A phenylalanine sits in a loop of our target, a DUF1488 domain-containing protein from Pseudomonadota, just after a run of positively charged residues. A 77-residue minibinder is modelled against this loop and the neighbouring strands, using its first and third helices.

Target sequence: MMLTFLNPSRSFDASKSRVQFWGYDSTIEISFFVEAGALKQLCPEINNAEMDFLQAFDTARNRIIEVAEDIYASGKKRRFALVLTAKDFKD

Starting binder: SRDQEAVAAVLVKMQSQANTIIALRARGYLTEEEYRNLVAELRATKALLMEVVKNSGLPEEEKKAAREAGERILASV

Every structure and binding effect here comes from computation rather than experiment. Each candidate is built on and compared with the reference, meaning the best design so far.

Problem: Binder Ala65, in helix 3, rests against that phenylalanine, target Phe80. Does Ala65Ile hurt binding?

Solution: Yes, it hurts predicted binding. Isoleucine also reaches target Phe33, but helix 1 contacts rearrange, suggesting that the extra bulk shifts the binder.

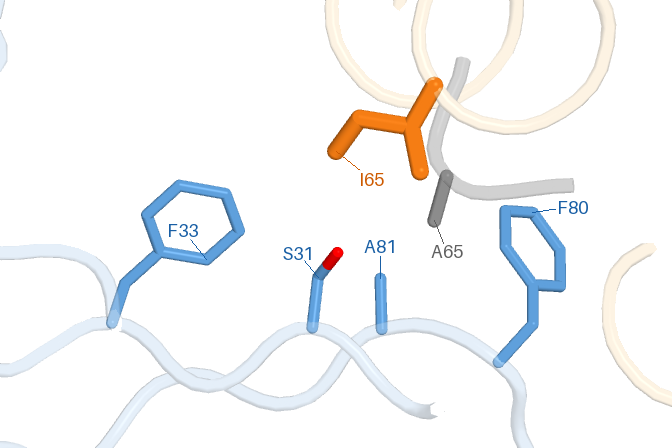
Ala65Ile near target Phe33 and Phe80, with the old side chain gray, the new one orange and target residues blue. Throughout, dashed lines are the polar contacts of just the one model drawn; some don't hold up in repeat predictions, and the text doesn't count them.

Problem: Does Ala65Arg, at the same spot beside target Phe80, make a weaker binder?

Solution: Yes, a far weaker one in the model, with no reliable placement on the target. Both replacements suggest that this position has little spare room.

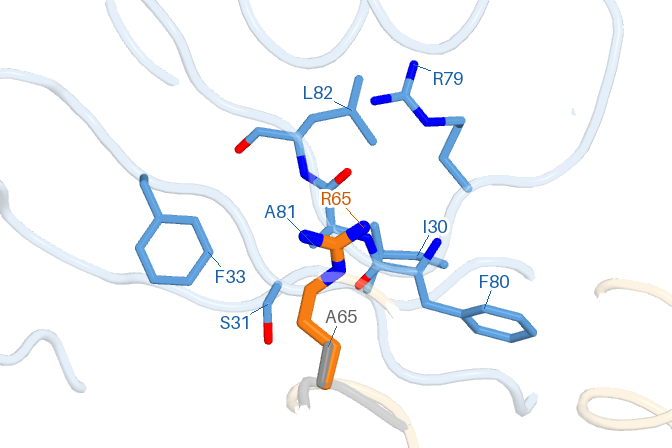
Ala65Arg, overlaid on the reference pose, near target Phe33 and Phe80.

Problem: Binder Arg72, in helix 3, lies against target Trp22 and forms a salt bridge with target Glu29. How does Arg72Ile change predicted affinity?

Solution: It falls sharply, and no convincing complex emerges. Isoleucine cannot pair with glutamate and probably lacks the reach to cover the tryptophan.

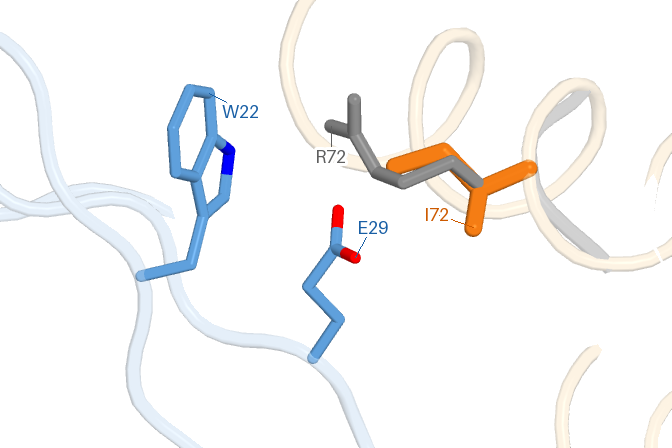
Arg72Ile, overlaid near target Trp22 and Glu29.

Problem: Does Arg72Pro, replacing the same partner of target Trp22 and Glu29, improve or spoil binding?

Solution: It is predicted to spoil it badly, leaving the binder's position uncertain. Proline also removes the charge, and may distort the helix.

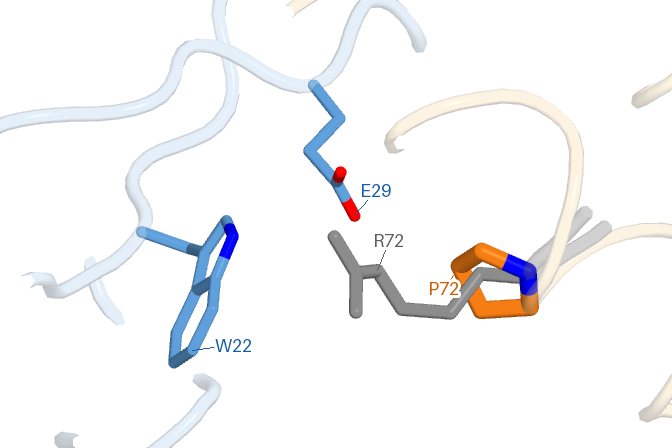
Arg72Pro, overlaid near target Trp22 and Glu29.

Problem: In helix 1, binder Gln4 touches target Lys77 and Phe80 and hydrogen-bonds to the target's Arg78 backbone. Binder Val7 also meets Phe80, while Ala69 in helix 3 meets target Glu29. Do Gln4Gly, Val7Trp and Ala69Lys together hurt binding?

Solution: Yes, predicted binding suffers greatly, with no dependable docking. Glycine may loosen the helix or tryptophan may crowd Phe80, but their effects and lysine's cannot be separated.

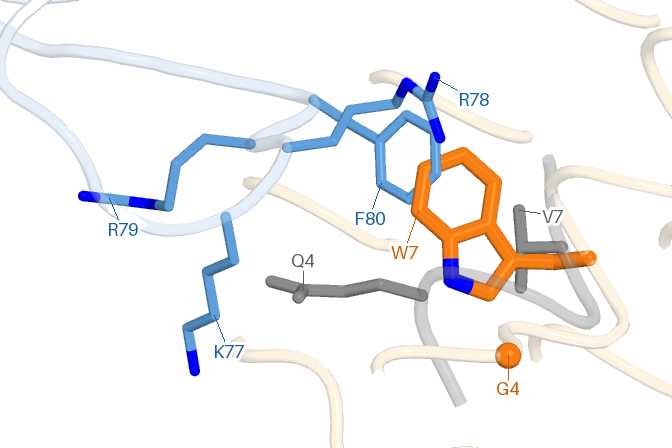
Gln4Gly and Val7Trp, overlaid near target Lys77 through Phe80.

Problem: Binder Ala69 sits against target Glu29. Does Ala69Glu make a weaker binder?

Solution: Yes, much weaker by prediction, and the model settles on no clear arrangement. Repulsion between neighbouring glutamates is a likely cause.

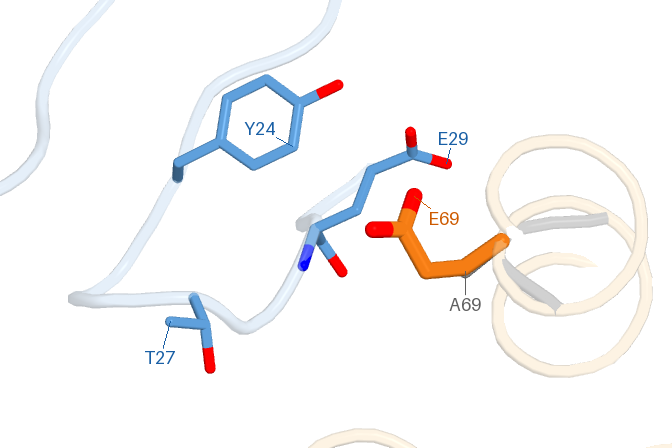
Ala69Glu, overlaid near target Tyr24, Thr27 and Glu29.

Problem: Binder Ala8 and Leu11, in helix 1, join Ala65 around target Phe80, and Ala8 also touches target Arg78. What do Ala8Leu, Leu11Arg and Ala65Tyr do to predicted affinity?

Solution: It drops steeply, with no trustworthy complex. Together the larger side chains probably overfill the space around the ring, though none can be blamed individually.

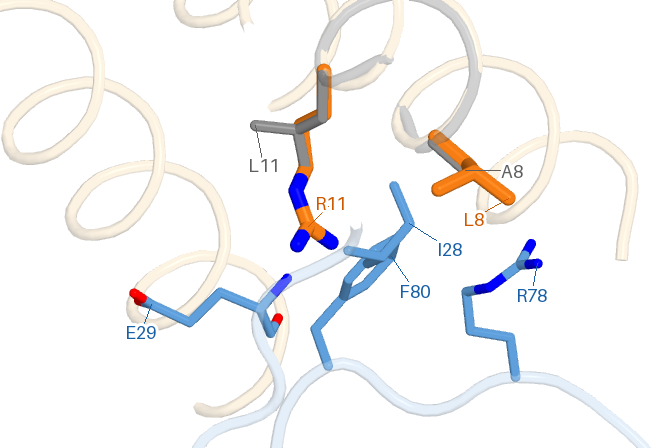
Ala8Leu and Leu11Arg, overlaid near target Ile28, Arg78 and Phe80.

Problem: Binder Gln4 contacts target Lys77, Phe80 and the Arg78 backbone. Does Gln4Met improve or spoil binding?

Solution: It seems to do neither in the model, so glutamine stays. Methionine lies along target Arg78, Arg79 and Phe80, perhaps making up in packing for the lost hydrogen bond.

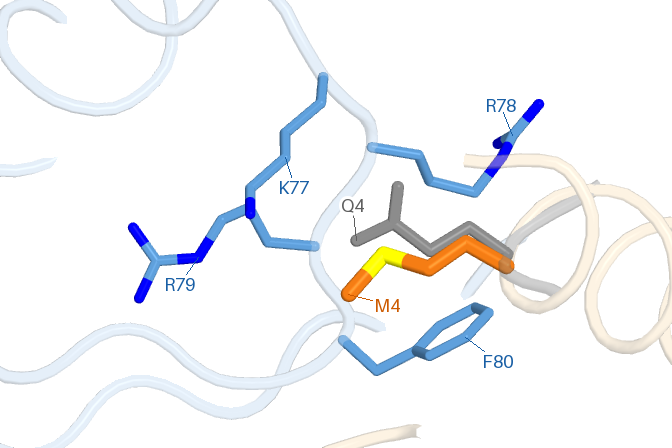
Gln4Met beside target Lys77 through Phe80.

Problem: Binder Ala8 nestles against target Arg78 and Phe80. Does Ala8Ile hurt binding?

Solution: Yes, the predicted damage is severe, and the binder cannot be placed reliably. As at position 65, a branched side chain seems too bulky.

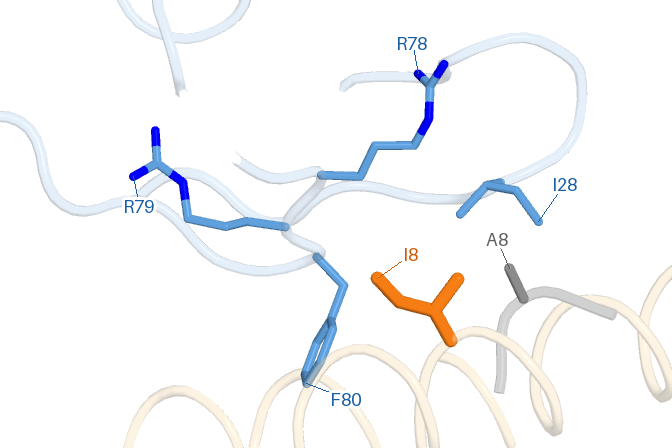
Ala8Ile near target Ile28, Arg78 and Phe80.

Problem: Binder Val12, in helix 1, packs against target Ile28. Does Val12Tyr make a weaker binder?

Solution: Not weaker, just about equivalent by prediction, and valine stays. Tyrosine only grazes target Thr27 and Ile28, suggesting a forgiving edge of the interface.

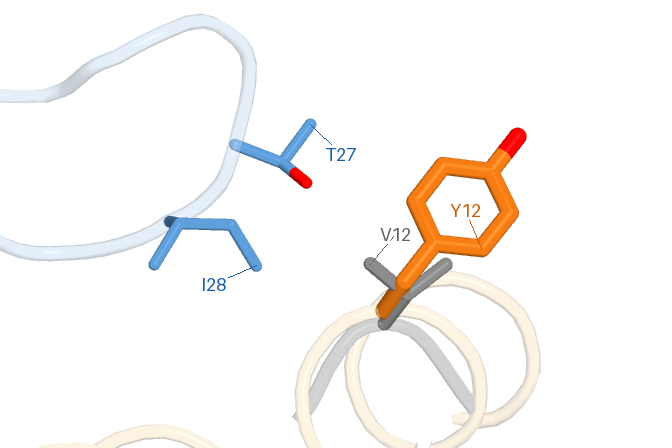
Val12Tyr beside target Thr27 and Ile28.

Problem: Binder Glu68, in helix 3, only brushes target Gln20 and Glu29. How does predicted affinity respond to Glu68Arg?

Solution: It falls. Arginine gains contact with target Trp22 and a salt bridge to Glu29, but binder Ala69 leaves Glu29 and binder Gln4 loses its hydrogen bond. The newcomer may compete with binder Arg72 for the same partners.

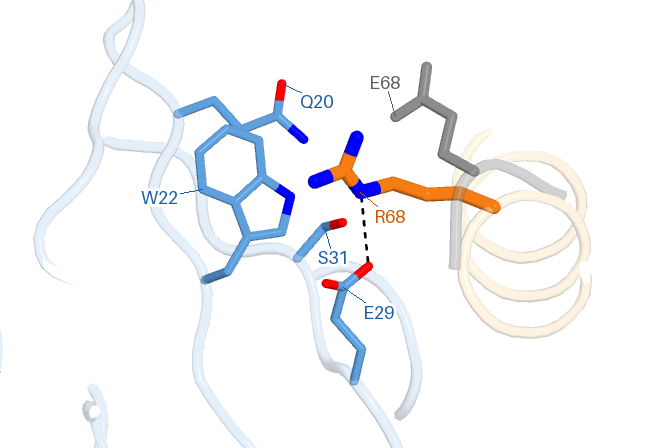
Glu68Arg near target Gln20, Trp22 and Glu29.

Problem: Binder Glu61, in helix 3, forms a salt bridge with target Arg18. Does Glu61Met improve or spoil binding?

Solution: Neither, according to the model, so the starting design remains the reference. Methionine meets target Phe33, Ala81 and Val83, apparently an even trade of charge pairing for hydrophobic contact.

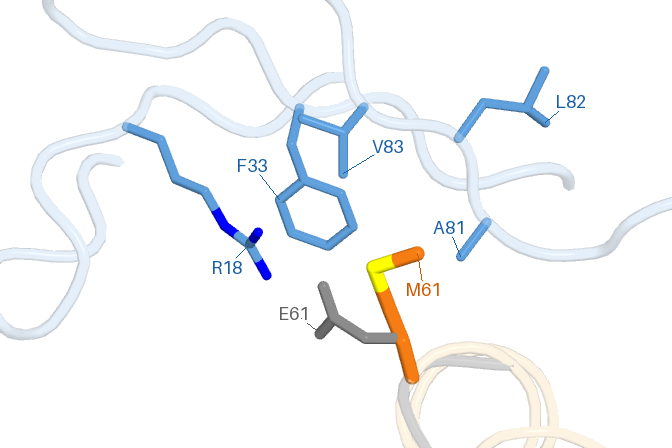
Glu61Met near target Arg18, Phe33, Ala81 and Val83.

Problem: Binder Glu62, in helix 3, lies against target Arg79 and Phe80, with a salt bridge to the first and a hydrogen bond to the second's backbone. Does Glu62Asp hurt binding?

Solution: No, it helps predicted binding, and this candidate becomes the reference. Aspartate keeps the same interactions, while binder Gln4 loses its hydrogen bond. The contacts do not explain the gain, though a shorter acid may have less flexibility to give up on binding.

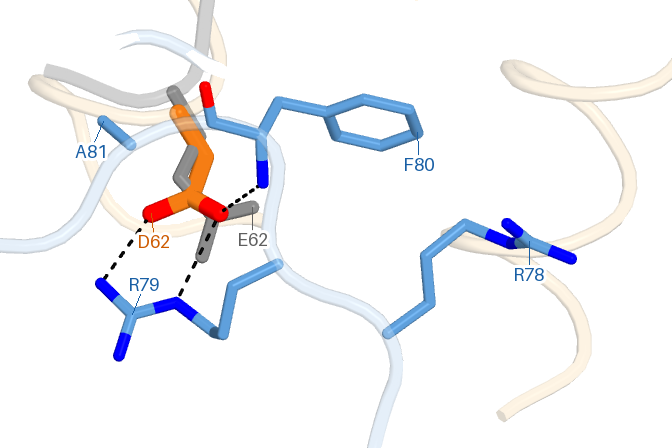
Glu62Asp beside target Arg79, Phe80 and Ala81.

Problem: In helix 1, binder Gln4 now rests on target Arg78 and binder Gln15 on target Thr27. Glu33, in helix 2, makes no lasting target contact. Do Gln4Asn, Gln15Arg and Glu33Lys make a weaker binder?

Solution: A stronger one, in fact, by prediction, and all three join the reference. Asn4 restores the hydrogen bond to the Arg78 backbone, Arg15 still meets Thr27, and Lys33 finds no steady partner. The restored bond may help, but no substitution is tested alone.

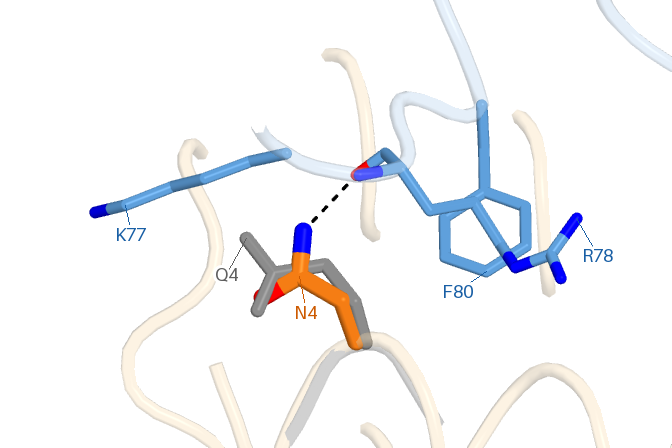
Gln4Asn near target Lys77, Arg78 and Phe80.

Problem: Binder Ala66, in helix 3, makes only glancing contact with target Phe80. How does Ala66Ser change predicted affinity?

Solution: It plunges, and no credible binding mode is found. A hydroxyl may be costly to bury beside the ring, and serine favors helices less than alanine does.

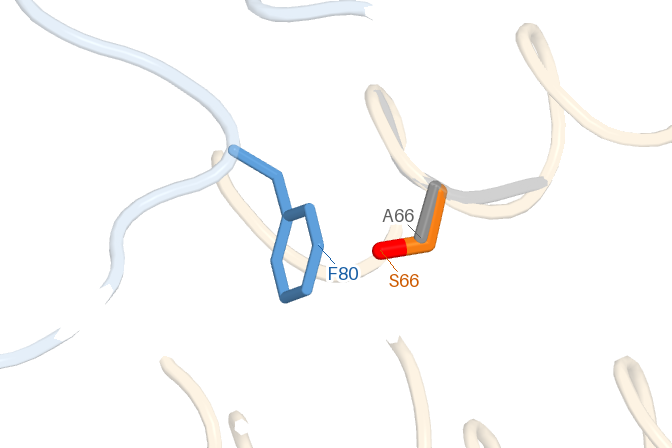
Ala66Ser, overlaid near target Phe80.

Problem: Binder Ser1, ahead of helix 1, has no consistent target contact. Does Ser1Trp improve or spoil binding?

Solution: Predicted binding hardly moves, so serine stays. Tryptophan reaches target Lys77, but a contact from a potentially mobile chain end may be worth little.

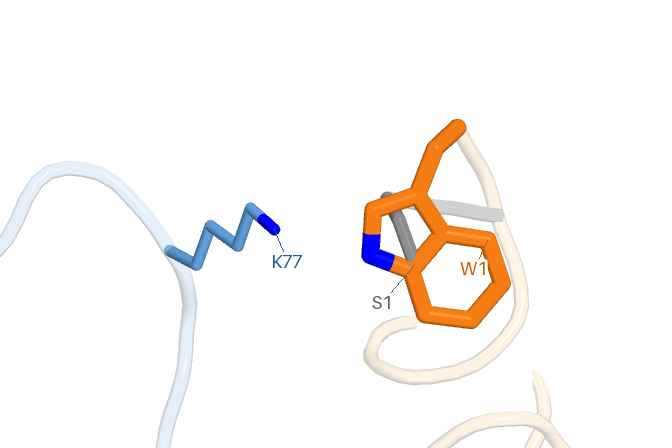
Ser1Trp beside target Lys77.

Problem: Binder Val7 presses against target Phe80. Does Val7Tyr hurt binding?

Solution: Yes, modelled binding is far worse, with no well-defined complex. An aromatic ring probably cannot fit here, which would also agree with the earlier candidate containing Val7Trp.

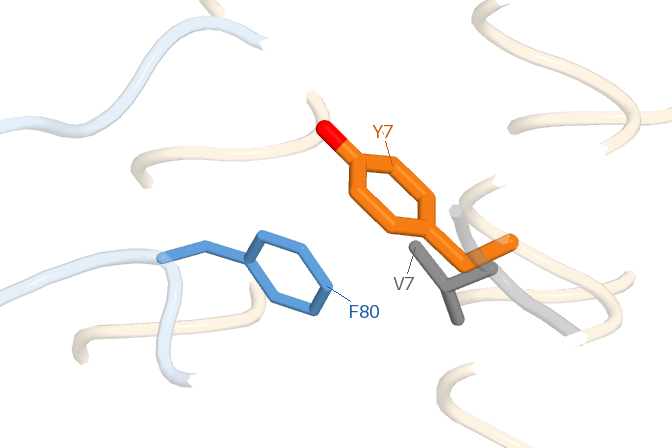
Val7Tyr, overlaid near target Phe80.

Problem: Binder Asn4 touches target Arg78 and hydrogen-bonds to its backbone. Does Asn4Tyr make a weaker binder?

Solution: No, it is predicted to be stronger, and the substitution is kept. Tyrosine gives up the hydrogen bond but spans target Arg78, Arg79 and Phe80. Binder Ala66 now packs against Phe80, while binder Ala8 loses Arg78. Methionine reaches the same residues without benefit in the starting design, so the flat, rigid ring may matter, as may the intervening substitutions.

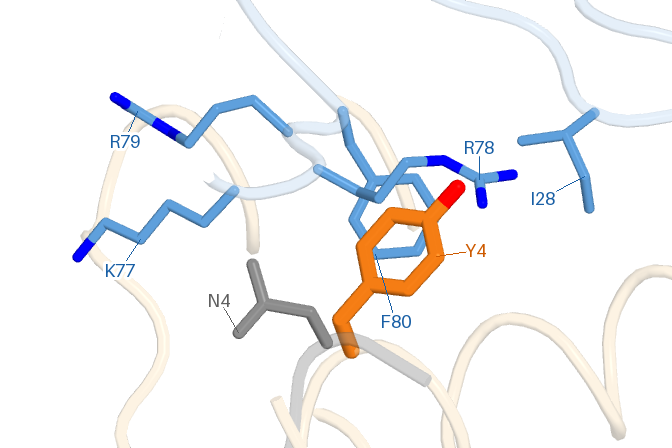
Asn4Tyr beside target Arg78, Arg79 and Phe80.

This candidate is the best overall and is predicted to bind far better than the start, from which it differs by Gln4Tyr, Gln15Arg, Glu33Lys and Glu62Asp.

Final binder: SRDYEAVAAVLVKMRSQANTIIALRARGYLTEKEYRNLVAELRATKALLMEVVKNSGLPEEDKKAAREAGERILASV

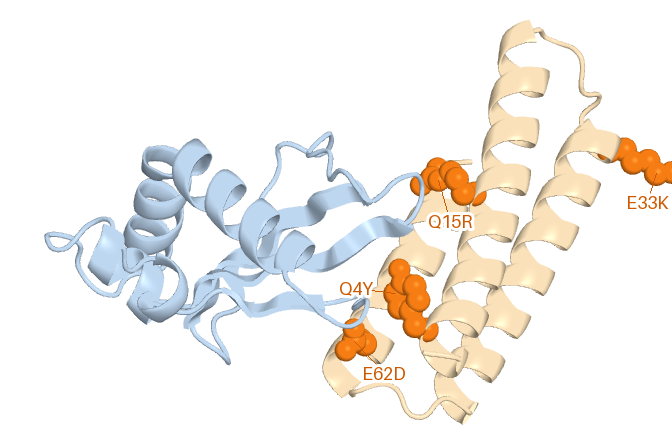
The final complex, with the target pale blue, the binder pale orange and side chains that differ from the start as orange spheres.

Above all, the predictions favor a snug, nonpolar pocket for target Phe80, lined by binder Val7, Leu11, Leu58, Ala65 and Ala66. Beside it, they prefer tyrosine at position 4 to lie along the target loop, and a short acid at 62 to hold target Arg79 and the nearby backbone. On the strands, they favor arginine at 72 against target Trp22 and Glu29. Binder positions 1, 12 and 61 appear more tolerant.

The predictions argue against extra bulk at binder positions 7, 8 and 65, a hydroxyl at 66, arginine at 68, and an acid at 69 facing target Glu29. Added contacts seem to pay only when they leave the fit around Phe80 intact.